# Single edits to a minibinder against alpha-1,3-galactosidase B

Target, from Bacteroides alpha-1,3-galactosidase B: MNDQEAFGIENLTWTPEVYFAYNTIRNNRARGSLFSTPRKTVVEHNLFDHTSGTAILLCGDCNGWYETGSCREVIIRHNRFVNALTNMFQFTNAVISIYPEIPDLAHQVKYFHGGKPGAIQITDNEFETFDLPILYAKSVDGLVFKRNRIHTNTDYKPFHWNQNCFLLEKVNRVEIAE

Starting 69-residue minibinder: SISNLDVQQIARDFAKLTDDGEPKVRDEIMEDDRGRRHTVRQEKRRVGREIHVKLIIDGRSLLFIFDED

The site lay mainly along target residues N164 to A177. The binder's fourth strand, including S61 to I65, paired with the target backbone from C165 to K170, while Q8 and R12 in the binder's first helix met target V171 to V174. All structures and binding effects described here were computed, and none was measured. Edits always refer to binder positions.

## R60Q

Binder R60 lay against target I150 and hydrogen-bonded to its backbone. Replacing it with glutamine was predicted to diminish binding. Q60 left I150 and only grazed target C165, so the shorter polar side chain probably gave up an anchor without finding another.

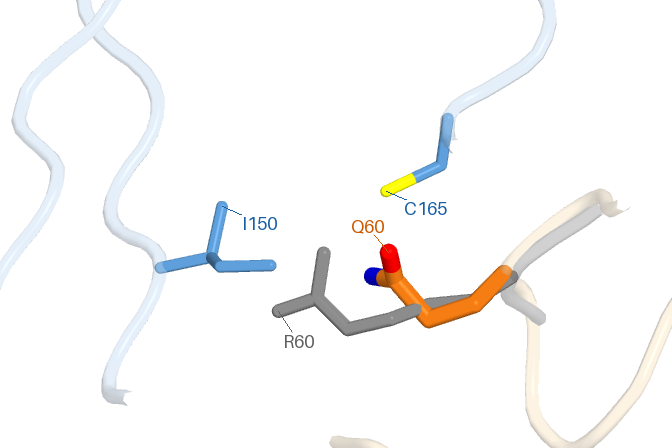
R60Q near target I150 and C165, with the old side chain in gray, the new one in orange and target residues in blue. Dashes in these pictures mark polar contacts in a single prediction; the description keeps to bonds found in a majority of the models.

## L63F

Binder L63 rested on target N164 and L167 and made backbone hydrogen bonds with F166 and L168. The phenylalanine candidate was expected to be a much weaker binder. F63 kept these contacts, although binder N4 left target A177. The contacts did not explain so large a loss; the rigid ring may have fitted poorly.

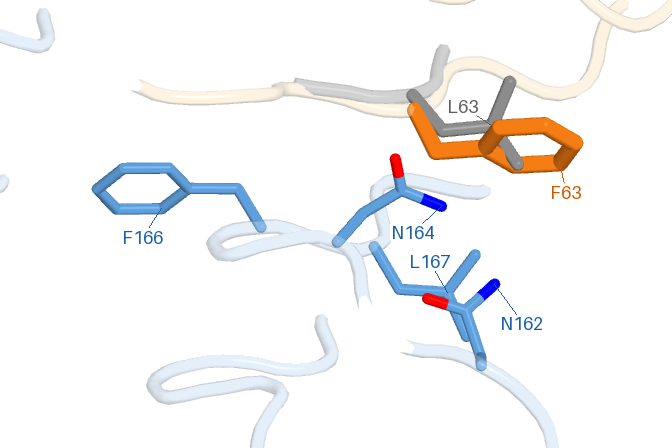
L63F with target N162, N164, F166 and L167.

## I2L

Binder I2, in the N-terminal loop, only brushed target R147 and A177. The calculation was indifferent to leucine here. L2 was similarly peripheral, near target K146 and A177, as might be expected from an exchange of like side chains.

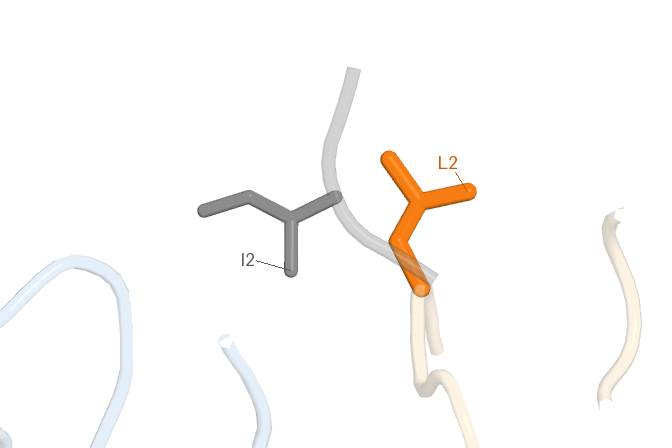
I2L, with the old binder laid onto the new pose and no target residue close enough to draw.

## K54I

Binder K54, on the third strand, made marginal contact with target N164. Isoleucine in its place was disfavored by the calculation. The contact stayed marginal and offered no explanation, though the position may prefer a polar side chain.

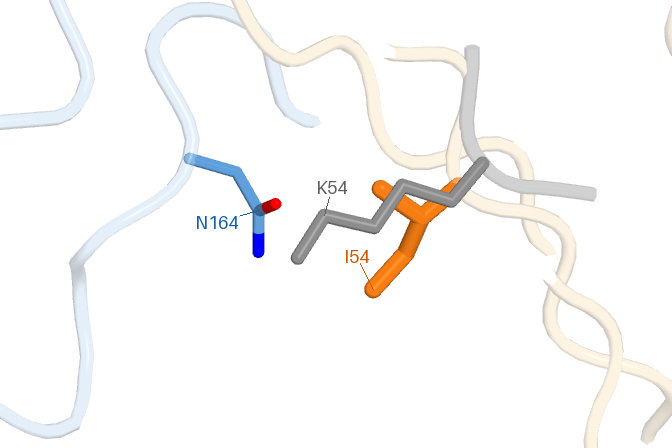
K54I beside target N164.

## F64V

The ring of binder F64 lay against target L168 and V171. Shrinking it to valine was predicted to diminish binding sharply. V64 reached only L168, and binder R12 and N4 lost their contacts with target N172 and A177. Valine was probably too short to cover this hydrophobic patch.

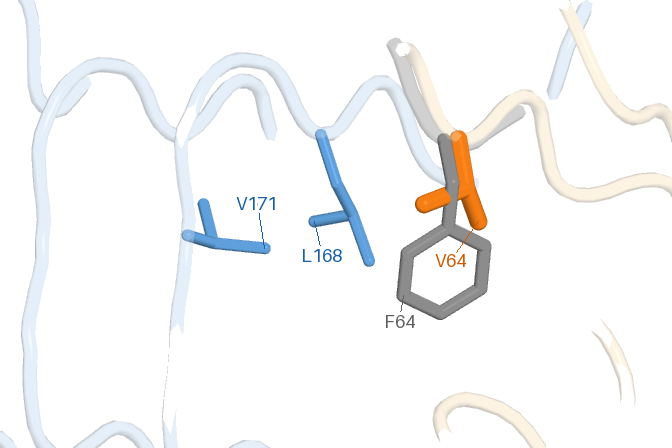
F64V with target L168 and V171.

## L63A

This edit cut binder L63, which lay on target N164 and L167, back to alanine. A much weaker binder was expected, and no reliable bound arrangement emerged. Alanine can make the same backbone bonds, which suggested that the leucine side chain itself mattered.

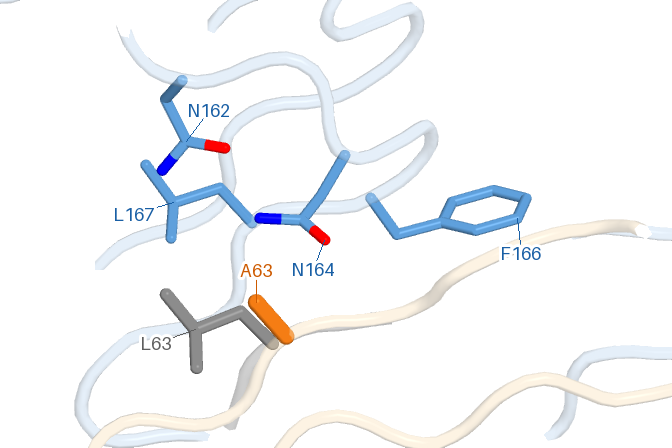
L63A with target N162, N164, F166 and L167.

## S61L

Binder S61 hydrogen-bonded to target N164 and C165 and paired with the backbone of C165 and F166. The calculation strongly disfavored leucine, leaving the binder's placement uncertain. A bulky side chain may have had no room where the chains ran so close.

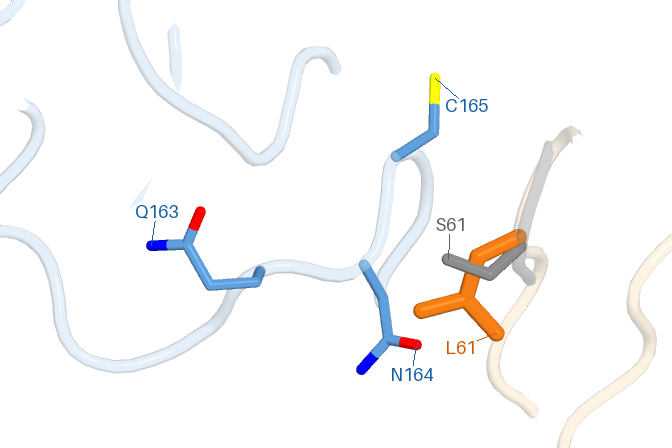
S61L laid onto the earlier design's pose, with target Q163, N164 and C165.

## L63V

Valine was next substituted for binder L63, against target N164 and L167. The edit was predicted to diminish binding severely, and the complex could not be modelled with confidence. Although valine suits strands, the position appeared to need leucine's particular reach and shape.

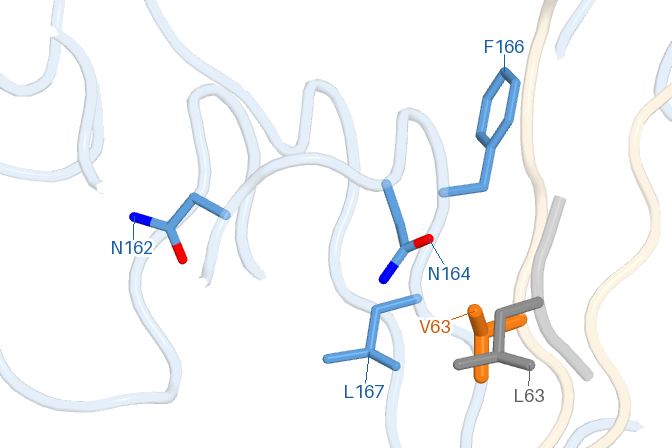
L63V with target N162, N164, F166 and L167.

## L5R

Binder L5, a loop residue in slight contact with target I176, became arginine. This candidate was expected to be a far weaker binder and had no dependable pose. So slight a contact did not account for the result; the charge may have disturbed the binder's own packing.

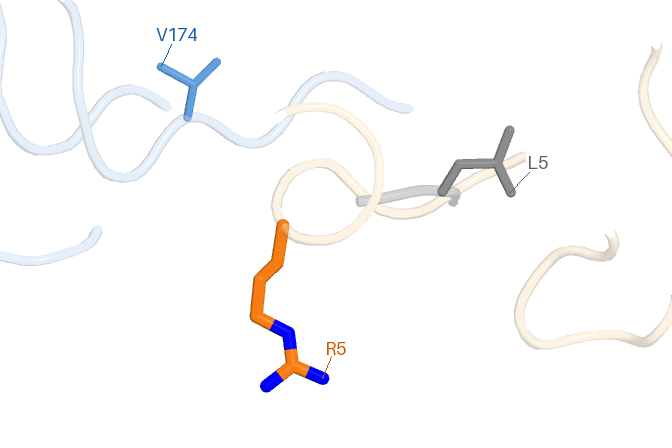
L5R laid onto the earlier design's pose, with target V174.

## Q8E

Binder Q8 lay against target N172 and V174 and hydrogen-bonded to the backbone of V171, R173 and V174. Glutamate was predicted to boost binding, and this candidate replaced the starting sequence as the best design so far.

E8 kept these contacts except the bond to V171. Binder I2 settled onto target F166 and I176 and paired with the backbone of E178, while binder N4 left A177. A carboxylate accepts hydrogen bonds well from backbone NH groups, which may have contributed alongside the loop's rearrangement.

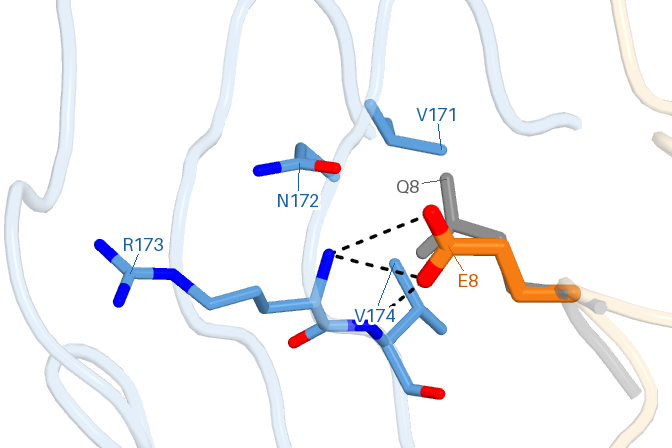
Q8E with target V171, N172, R173 and V174.

## F64W

Binder F64, which covered target L168 and V171, was enlarged to tryptophan. The change was heavily disfavored by the calculation and gave no trustworthy complex. Together with the valine result, this suggested a space closely matched to phenylalanine.

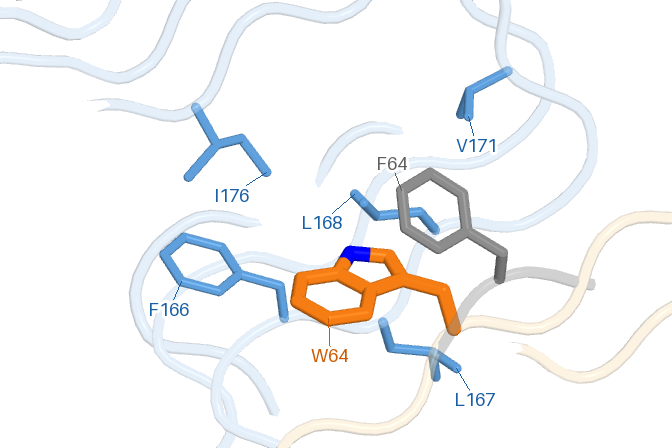
F64W laid onto the earlier design's pose, with target F166, L167, L168, V171 and I176.

## S61T

Threonine added a methyl group to binder S61, the residue bonded to target N164 and C165. The candidate was expected to be a much weaker binder, and its placement was unresolved. Because the hydroxyl was retained, crowding by the added branch was the likelier cause.

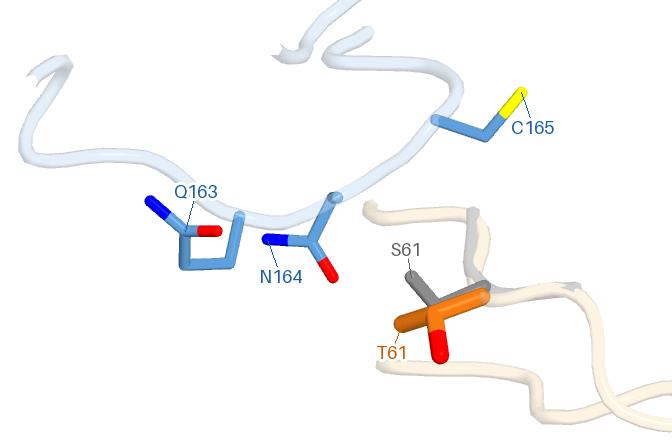
S61T laid onto the earlier design's pose, with target Q163, N164 and C165.

## R60M

Binder R60, still contacting target I150 and its backbone, was changed to methionine. The calculation favored this edit, making Q8E/R60M the best design so far.

M60 left I150 to lie against target C165 and F166. Binder N4 engaged target E178, while binder I2 lost its backbone bond to E178 and binder S61 lost a bond to C165. Glutamine had also left I150, so methionine's advantage probably came from its flexible nonpolar chain finding a new surface.

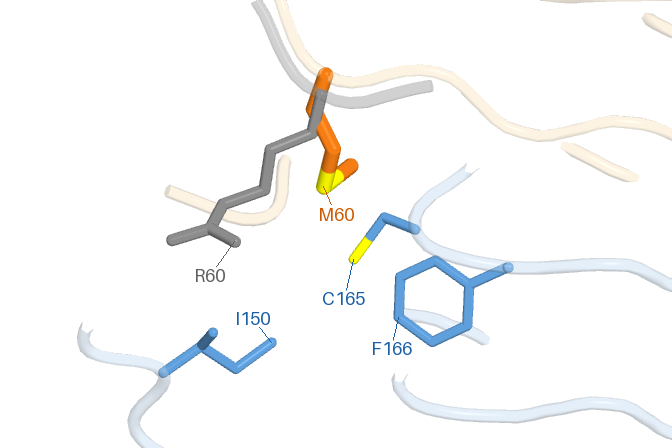
R60M with target I150, C165 and F166.

## E8Y

Binder E8 touched target N172 and V174 and bonded to the backbone of R173 and V174. Tyrosine was predicted to leave binding about unchanged, and E8 was retained. Y8 contacted target V171, N172 and V174, hydrogen-bonding to N172 and the V171 backbone, while binder R12 lost its bond to V171. Negative charge therefore seemed not to be essential here.

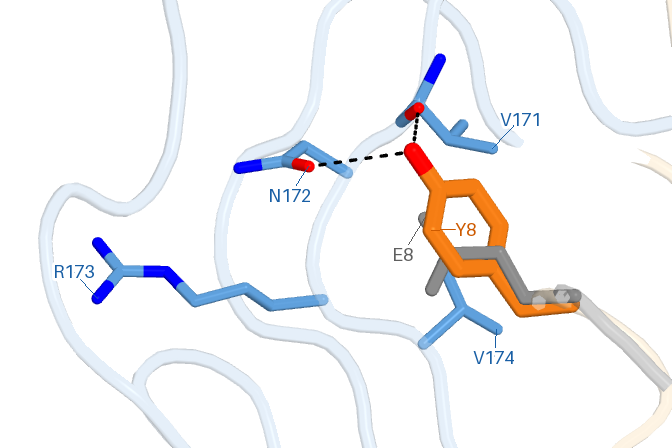
E8Y with target V171, N172, R173 and V174.

## S61A

Alanine removed the hydroxyl of binder S61, which hydrogen-bonded to target N164. The candidate was expected to be neither a stronger nor a weaker binder, and serine stayed. A61 still touched N164 and paired with the target backbone at C165 and F166. Given the leucine and threonine results, small size appeared to matter more than the hydroxyl.

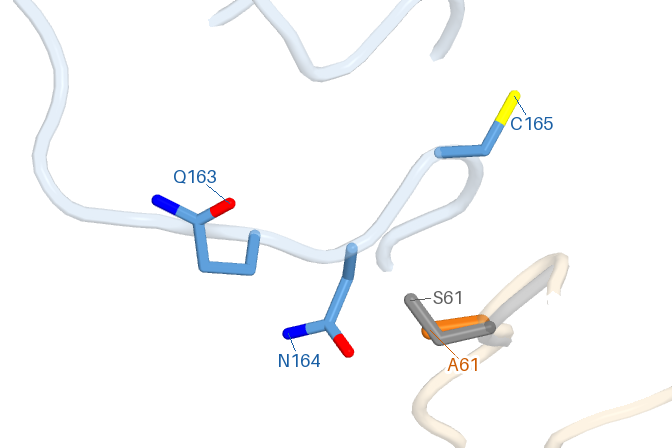
S61A with target Q163, N164 and C165.

## N4K

Binder N4 lay against target E178 and hydrogen-bonded to it, including its backbone. With lysine here, binding was predicted to diminish. K4 lay on target E175 and A177 without forming a salt bridge, and binder I2 lost contact with target F145, I176 and A177. The edit probably unseated the N-terminal loop.

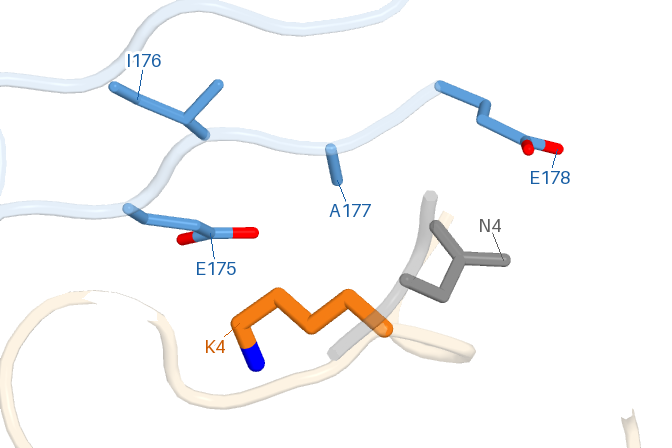
N4K with target E175, I176, A177 and E178.

## L62F

Binder L62, which sat against target F166 and I176, became phenylalanine. The result was expected to be a stronger binder, and Q8E/R60M/L62F became the best design so far. F62 touched the same residues, and binder S61 regained its bond to the target C165 backbone. The larger ring probably filled this hydrophobic surface more completely.

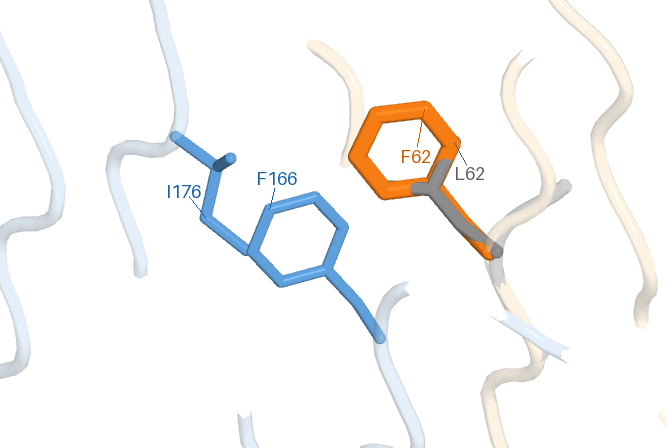
L62F with target F166 and I176.

## K54E

This edit reversed the charge of binder K54, which only skimmed target N164. The calculation showed no clear preference, so lysine was kept. E54 formed a hydrogen bond to N164 as binder S61 lost its own, a plausibly even trade. Acceptance of either charge, but not isoleucine, was consistent with a polar preference.

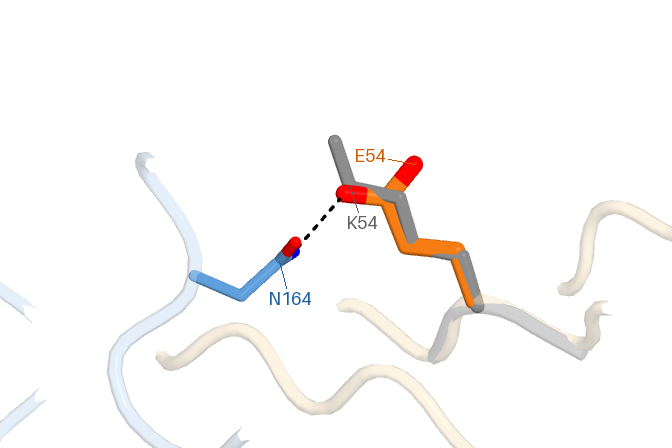
K54E beside target N164.

## The resulting design

The best design overall carried Q8E/R60M/L62F. It was expected to be a much stronger binder than the starting sequence, and its interface was modelled with confidence.

Final sequence: SISNLDVEQIARDFAKLTDDGEPKVRDEIMEDDRGRRHTVRQEKRRVGREIHVKLIIDGMSFLFIFDED

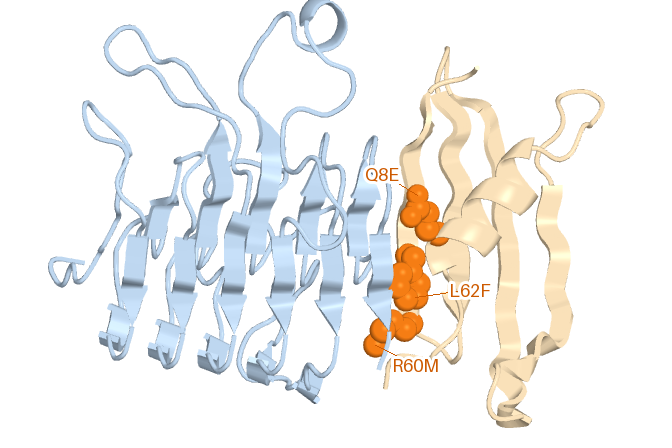
The final complex, with the target in pale blue, the binder in pale orange and the side chains changed by Q8E/R60M/L62F as orange spheres.

## What the predictions favored at this site

The predictions favored a binder strand paired with target C165 to K170 and carrying closely fitted side chains. Methionine at binder position 60 suited target C165 and F166, and phenylalanine at 62 suited F166 and I176. Position 61 needed a small residue, serine or alanine. Leucine at 63, against target N164 and L167, and phenylalanine at 64, against L168 and V171, outperformed every replacement tried.

Outside that strand, glutamate or tyrosine at binder position 8 served the target's V171 to V174 segment, and position 54 accepted either charge. In the final model, binder I2 lay on target F145, F166, I176 and A177, and binder N4 lay on E178. Binder R34 and R36 formed salt bridges with target E178, and binder E50 and D67 with target K170, although these pairings were not tested by edits.

The changes to avoid, according to the predictions, were added bulk or branching at binder position 61, smaller or larger residues at 63 and 64, and arginine at 5. Glutamine at 60, isoleucine at 54 and lysine at 4 carried smaller but clear predicted costs.